# Fitting a minibinder to the loops of glutathione peroxidase

The target, a glutathione peroxidase from Pancrustacea, offers a site made mostly of loops, where hydrophobic side chains lie beside charged groups and exposed backbone. A binder must cover the greasy parts without stranding polar groups that would otherwise bond with water.

Target sequence: MATDCPNPVNPKEAKSIYEFSAKNIQGELISLDKYKGHVCIIVNVASQCGYAKNHYAELTELYDQYESSKGLKILAFPCNQFGGQEPGDGTEICSFVSKKNIKFDMYEKINVNGNEAHPLWVYLKHKQGGSLGDFIKWNFTKFIIDKNGQPVARDGPSVSPKELIKKLEKYW

Starting binder, 74 residues: QESEEDKELFAKFMERVNKALMLKGEERQKFIDEQADKMKDLITDKQEKQFKKVIKEVGPPSEFLEKVIKKRHQ

The two are predicted to dock like this:
Amino acid sequence: MATDCPNPVNPKEAKSIYEFSAKNIQGELISLDKYKGHVCIIVNVASQCGYAKNHYAELTELYDQYESSKGLKILAFPCNQFGGQEPGDGTEICSFVSKKNIKFDMYEKINVNGNEAHPLWVYLKHKQGGSLGDFIKWNFTKFIIDKNGQPVARDGPSVSPKELIKKLEKYW
Amino acid sequence: QESEEDKELFAKFMERVNKALMLKGEERQKFIDEQADKMKDLITDKQEKQFKKVIKEVGPPSEFLEKVIKKRHQ
């Protein structure tokens, strides 16, 4: 059961992120129920985006500050759908992760919009919509997930990771 | 007060923002000019303000948006 955790057929009807699975950057299928009891940030990333340098730096700072003290987890999903700014394959993305010494959880490259969107992202968009439609508008869209696996906030790239601290304090 | 028409039009608008950023040089500029010509007559003043606000808050800087605005006000 744990090793064969397919995604829900109807993602919008899921009760939490814990019903989902995704492959990590190493290609291993991970059930997201491993994050039970943890506040999470789920974010779509792109290494060639102008937002990347600051976002990776601040996400790393949040992880360093709050993972041990508060149990914060960060799930980053590479995505090439916005400006083509994550064109590399899994090997190139793994190289980027190693060079940046990323310690939070990197997942494999996925789609977040359209018919091929990963089911988790269909669920996230359904639970936390946006202005002028629920589709993801750009790289570095961040969802906050509470300790019960519920998406409780969504912010676009203009809100830096450090600006999320005040919102995170509601959910520790 | 976001209508379904507004959401559908914005999705189409963002597709062009994305595609423009994936092109380079003369190909990008030609695409932007042609698509901005088509788009300038499809959005209202109200929608222009909405799109500008949302793109500033959650989207990228956009040559395409700037060109559409410029052509609408020529």
């Amino acid at each position: 059961m744990a090793t064969d955790c397919p995604n829900p057929v109807n993602p919008k009807e899921a009760k939490s992120i814990y019903e989902f699975s995704a492959k990590n950057i190493q290609g291993e299928l991970i059930s997201l129920d491993k994050y039970k009891g943890h506040v999470c940030i789920i974010v779509n990333v792109a290494s060639q985006c102008g937002y990347a340098k600051n976002h990776y730096a601040e996400l790393t700072e949040l992880y360093d500050q709050y993972e041990s003290s508060k149990g914060l987890k960060i799930l980053a999903f590479p995505c090439n759908q916005f400006g083509g700014q994550e064109p590399g394959d899994g090997t190139e993305i793994c190289s980027f992760v190693s060079k940046k010494n990323i310690k939070f959880d990197m997942y494999e490259k996925i789609n977040v919009n359209g018919n091929e969107a990963h089911p988790l992202w269909v669920y996230l968009k359904h639970k936390q919509g946006g202005s002028l439609g629920d589709f993801i508008k750009w790289n570095f869209t961040k969802f906050i997930i509470d300790k019960n696996g519920q998406p409780v906030a969504r912010d676009g790239p203009s809100v830096s990771p450090k600006e999320l601290i005040k919102k995170l304090e509601k959910y520790w | 007060q976001e209508s379904e028409e507004d959401k559908e039009l914005f999705a189409k608008f963002m597709e062009r923002v994305n595609k423009a950023l994936m092109l380079k040089g003369e190909e990008r500029q030609k695409f932007i000019d042609e698509q901005a010509d088509k788009m300038k007559d499809l959005i209202t003043d109200k929608q222009e303000k909405q799109f500008k606000k949302v793109i500033k808050e959650v989207g990228p800087p956009s040559e395409f948006l700037e060109k559409v605005i410029k052509k609408r006000h020529q």

All structures and outcomes here come from computer modelling, with nothing measured in the laboratory. Each variant is built on and compared with the working design, the best so far. Substitutions are always in the binder.

## Leu21 to Met

Q: What does Leu21 to Met do to predicted affinity?

A: It raises it. Both side chains reach from helix 1 to the target's Trp138. Flexible methionine may fit the indole ring better, though the contacts show no difference. Met21 enters the working design.

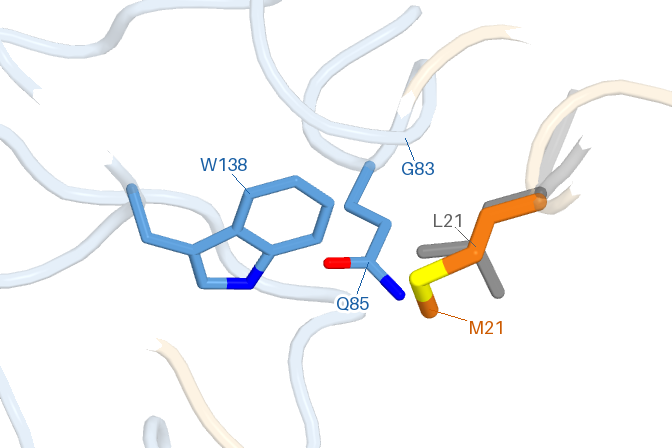
Leu21 to Met near target Gly83, Gln85 and Trp138, with the old side chain gray, the new one orange and target residues blue. Dashes in these pictures mark polar contacts in a single prediction; the text counts only contacts that most of the models share.

## Asp6 to Asn, Phe10 to His, Asn18 to His, Glu57 to Lys

Q: Do these substitutions disrupt the modelled association?

A: Yes, severely, and no reliable pose emerges. In the working design, Phe10 lies against target Leu132, Phe135 and Lys137, while Asn18 hydrogen-bonds to the backbone of target Gln81 and Gly83. Histidine may replace either poorly, but no single substitution can be blamed. All are discarded.

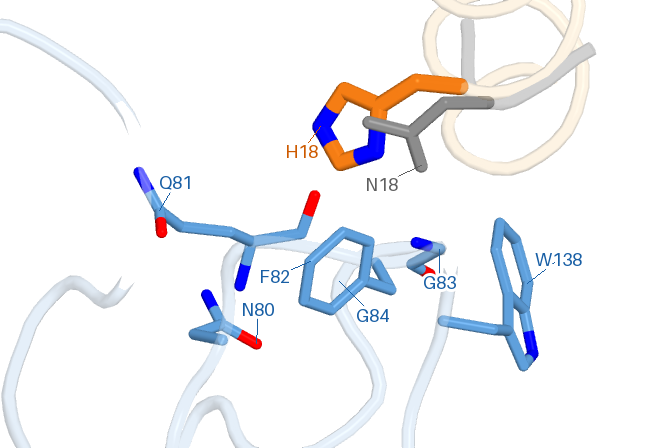
Asn18 to His, overlaid on the earlier pose, near target Gln81, Phe82, Gly83 and Trp138.

## Asp6 to Glu

Q: How does Asp6 to Glu affect the computed favourability of binding?

A: It goes down. Either acid only grazes target Leu132 from helix 1. Target Trp138 gains contact with binder Pro61 and loses it with Asn18, which offers no clear explanation. Asp6 stays.

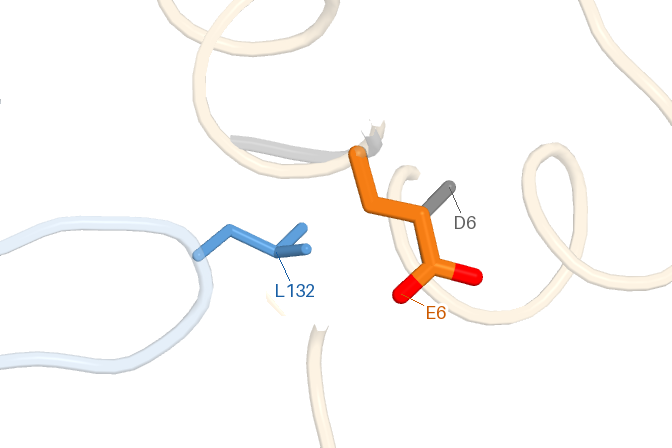
Asp6 to Glu beside target Leu132.

## Val58 to Glu, Ser62 to Thr

Q: What is this pair's impact on predicted binding strength?

A: It increases. Val58, in helix 3, merely touches target Lys137. Glu58 forms salt bridges with target Lys137 and Arg154 and hydrogen-bonds to Ser131, while binder Lys56 gains a backbone hydrogen bond to target Ser158. Position 62 has no lasting contact either way, so charge pairing is the likelier cause, though it is not tested alone. Both substitutions are kept.

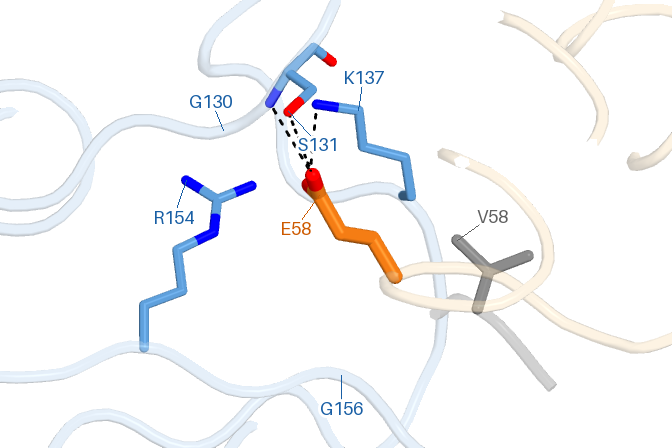
Val58 to Glu, with the old binder overlaid on the new pose, near target Ser131, Lys137 and Arg154.

## Lys7 to Pro, Glu58 to Leu, Gly59 to Lys, Pro61 to Arg

Q: Is predicted binding weaker or stronger with these substitutions?

A: Far weaker, with no dependable pose. Leucine cannot make Glu58's salt bridges, and proline may distort helix 1. The loop at Gly59 and Pro61, near target Tyr51, also has to accept long, positive side chains. Any of these could contribute, and none is kept.

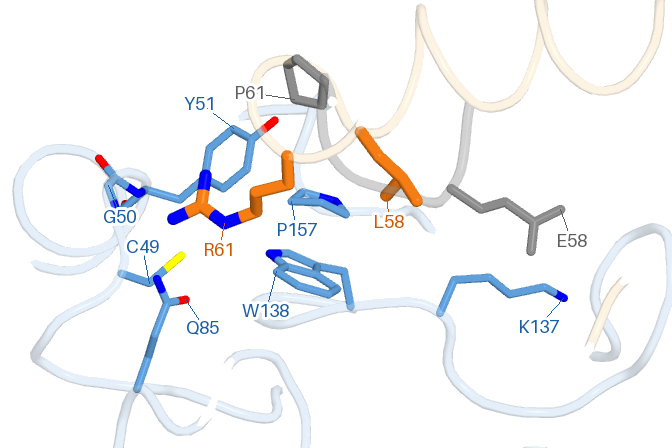
Glu58 to Leu and Pro61 to Arg, overlaid on the earlier pose, near target Tyr51, Lys137, Trp138 and Pro157.

## Lys7 to Tyr

Q: What does Lys7 to Tyr do to predicted affinity?

A: It lowers it. Both residues rest against target Leu132 and Gly133, so the contacts leave the loss unexplained. A flexible, positive side chain may suit this spot better than a rigid ring. Lys7 remains.

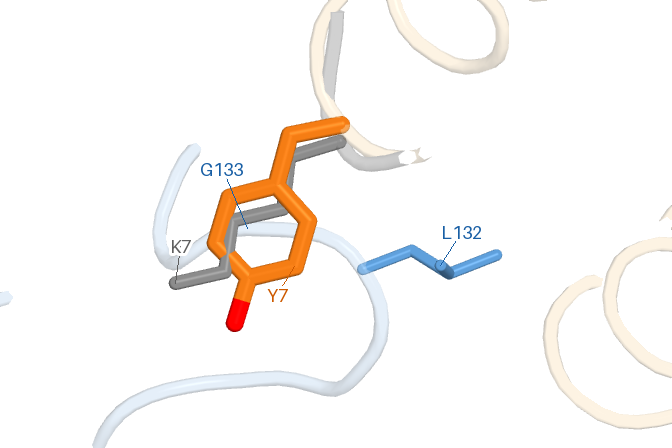
Lys7 to Tyr beside target Leu132 and Gly133.

## Met21 to Ala, Met22 to Asn

Q: Does this pair disrupt the modelled association?

A: No, it is essentially unaffected. Ala21 still touches target Trp138, and Asn22 still touches target Gly83. Long hydrophobic side chains seem dispensable in this part of helix 1, unless the two effects cancel. The working design keeps both methionines.

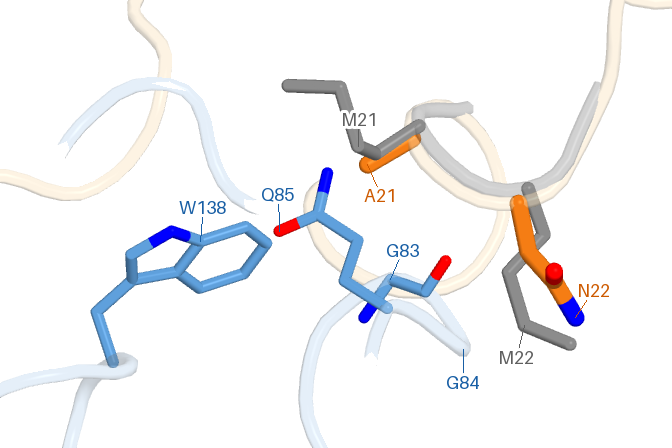
Met21 to Ala and Met22 to Asn near target Gly83, Gly84 and Trp138.

## Met22 to Arg, Gln50 to Met, Ile55 to Phe, Pro60 to Met

Q: How does this set affect the computed favourability of binding?

A: It goes up. Arg22 keeps the contact with target Gly83, adds Gly84 and hydrogen-bonds to the Asn80 backbone. Met50 offers target Leu132 a greasier partner than glutamine. In the loop, Met60 spans target Lys137 and Trp138, where proline reached only Trp138. Position 55 stays off the interface.

Nearby, binder Met14 gains target Trp138, the backbone bond to target Ser158 passes from Lys56 to Glu58, and Asn18 loses its bond to target Gln81. The credit cannot be divided, and all four substitutions are carried forward.

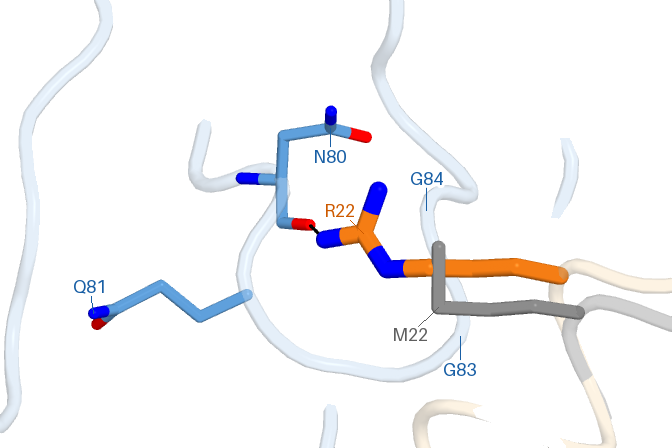
Met22 to Arg near target Asn80, Gln81, Gly83 and Gly84.

## Glu57 to Asp

Q: What impact does Glu57 to Asp have on predicted binding strength?

A: Essentially none. This helix 3 residue bonds to target Ser158 through its own backbone, which a shorter side chain leaves available. Glu57 is retained.

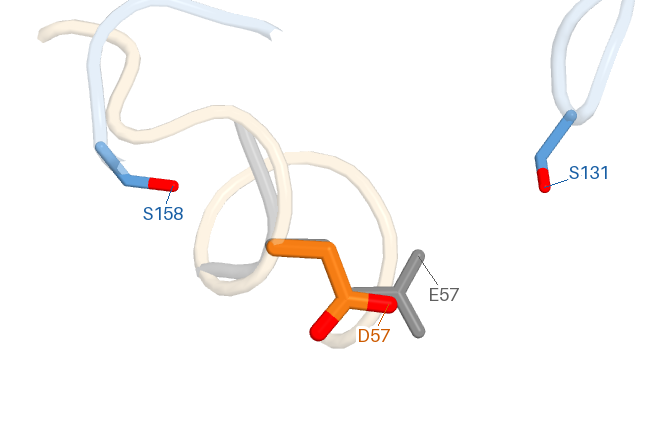
Glu57 to Asp near target Ser131 and Ser158.

## Phe10 to Ala

Q: Is predicted binding weaker or stronger with Phe10 to Ala?

A: Weaker. The ring reaches target Leu132, Phe135 and Lys137, whereas alanine reaches only Leu132. Binder Met14 picks up Lys137, but Met60 loses target Trp138 and Glu58 loses its backbone bond to target Ser158. The ring probably fills a hydrophobic space and steadies neighbouring contacts. Phe10 stays.

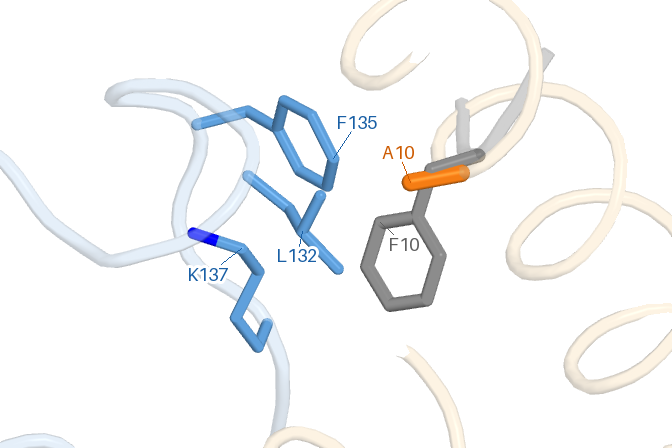
Phe10 to Ala near target Leu132, Phe135 and Lys137.

## Lys7 to Glu, Phe51 to Glu, Lys56 to Leu, Met60 to Lys

Q: What do these substitutions do to predicted affinity?

A: They lower it sharply, leaving no trustworthy pose. Acids replace Lys7 and Phe51, which both touch the hydrophobic target Leu132, and a positive charge replaces Met60 beside target Lys137. Buried charge and repulsion are plausible but unseparated causes. The set is dropped.

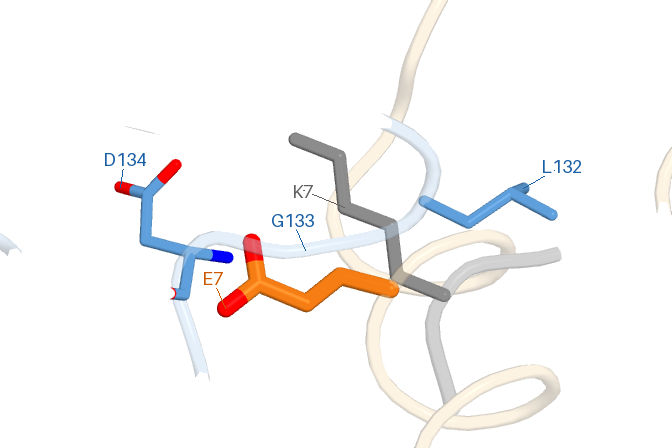
Lys7 to Glu, overlaid on the earlier pose, near target Leu132, Gly133 and Asp134.

## Asp6 to Asn, Asn18 to Glu, Met50 to Leu, Pro61 to Leu

Q: Does this combination disrupt the modelled association?

A: Yes, greatly. Glu18 touches target Gln81 and Phe82 but lacks asparagine's hydrogen bond to the Gly83 backbone. Leu61 gives up proline's contact with target Trp138, and binder Glu58 loses its backbone bond to target Ser158. Positions 6 and 50 contact target Leu132 much as before. The losses may add up, and nothing is carried forward.

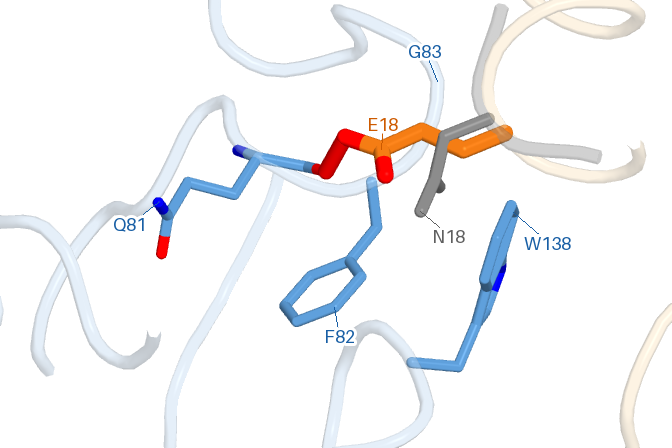
Asn18 to Glu near target Gln81, Phe82, Gly83 and Trp138.

## Glu2 to Ala, Lys56 to His

Q: How does this pair affect the computed favourability of binding?

A: It goes down. Glu2, in the N-terminal loop, touches target Ser131 and hydrogen-bonds to the Leu132 backbone, while alanine only brushes Leu132. Position 56 skims target Ser158 either way. Binder Met14 and Met60 also lose target Trp138. Losing Glu2's bond is a plausible cause, though it is not isolated. Neither substitution is kept.

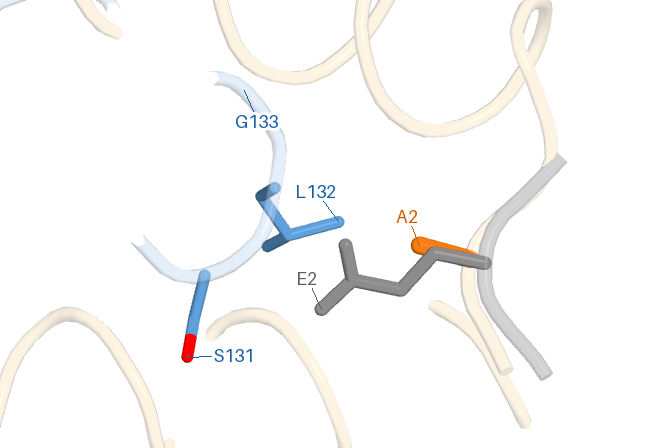
Glu2 to Ala near target Ser131, Leu132 and Gly133.

## Lys7 to Arg

Q: What impact does Lys7 to Arg have on predicted binding strength?

A: No meaningful one. Arginine preserves the contacts with target Leu132 and Gly133, although binder Glu2 slips off target Ser131. Taken with the tyrosine result, this suggests a preference for a long, positive side chain. Lys7 stays.

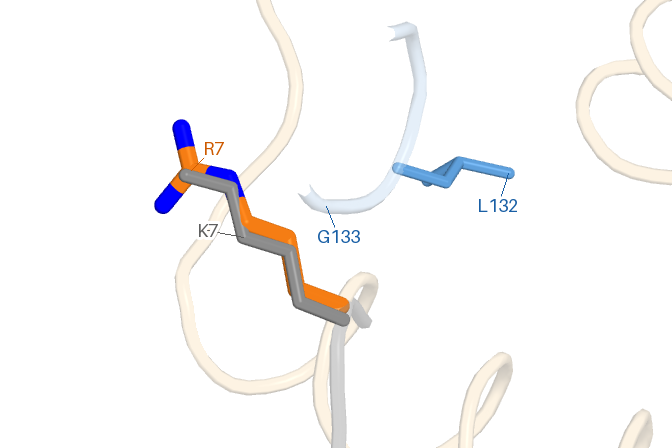
Lys7 to Arg beside target Leu132 and Gly133.

## Asn18 to Arg

Q: Is predicted binding weaker or stronger with Asn18 to Arg?

A: Neither. Arginine still touches target Phe82 but loses the bond to the Gly83 backbone, while binder Val54 gains target Ser131. That bond therefore seems dispensable, and its loss alone is unlikely to explain the Glu18 variant. Asn18 remains.

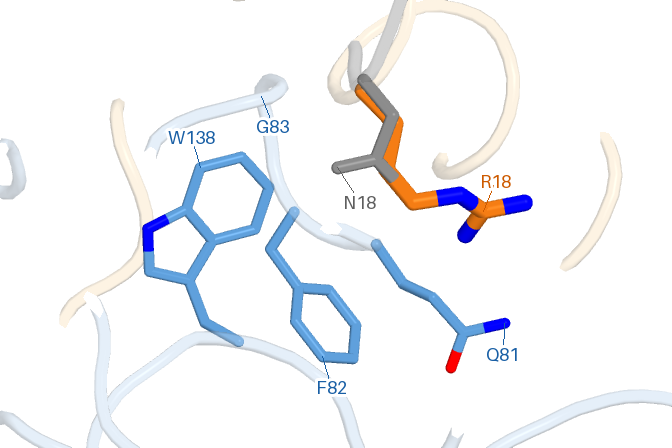
Asn18 to Arg near target Gln81, Phe82, Gly83 and Trp138.

## Glu2 to Met, Lys7 to Arg, Met21 to Lys, Met50 to Phe

Q: What does this set do to predicted affinity?

A: It lowers it greatly. Met2 touches target Leu132 and Phe135 without glutamate's hydrogen bond, and Arg7, tolerated alone, now has no lasting contact. Lys21 and Phe50 still reach target Trp138 and Leu132, respectively. Binder Phe10 loses Leu132, and Ala11 and Met14 lose Phe135, suggesting that helix 1 has shifted. The set is discarded.

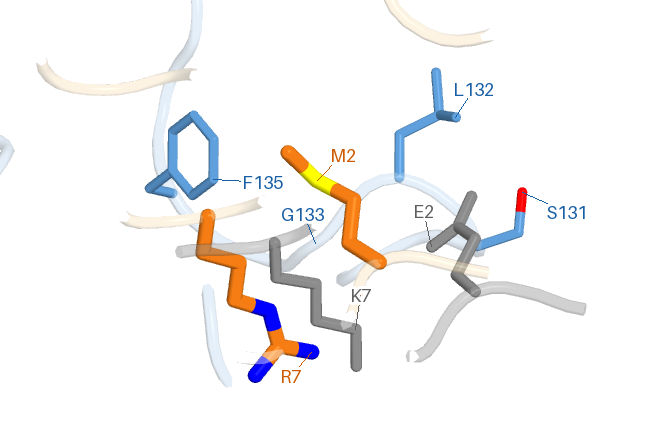
Glu2 to Met and Lys7 to Arg near target Ser131, Leu132, Gly133 and Phe135.

## The final design

The best design overall carries Leu21 to Met, Met22 to Arg, Gln50 to Met, Ile55 to Phe, Val58 to Glu, Pro60 to Met and Ser62 to Thr. Its interface is confidently modelled, and it is predicted to bind far better than the starting binder.

Final sequence: QESEEDKELFAKFMERVNKAMRLKGEERQKFIDEQADKMKDLITDKQEKMFKKVFKEEGMPTEFLEKVIKKRHQ

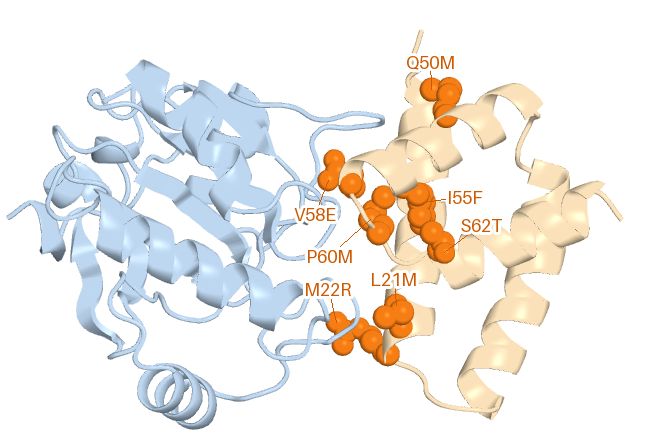
The final complex, with the target pale blue, the binder pale orange and side chains that differ from the start as orange spheres.

## What this target wants

The predictions favour hydrophobic cover for target Leu132, Phe135 and Trp138. Binder Phe10, whose ring is supported by a single substitution, joins Met50, Phe51 and Val54 around Leu132, and Ala11 and Met14 at Phe135. Met14, Val17, Met21, Met60 and Pro61 surround Trp138.

Around these patches, the predictions favour Glu2 bonding to the target's Leu132 backbone, Arg22 bonding to its Asn80 backbone, and lysine or arginine at binder position 7. Glu58 is favoured beside target Lys137, although its salt bridges are not evident in the final model. The support for Glu2, Arg22 and Glu58 comes from combined substitutions. Binder position 18 accepts asparagine or arginine, and position 57 accepts either acid.

The predictions disfavour alanine at binder position 10, tyrosine at 7 and glutamate at 6. More tentatively, they argue against charges at 51 and 60 and against replacing Gly59 or Pro61.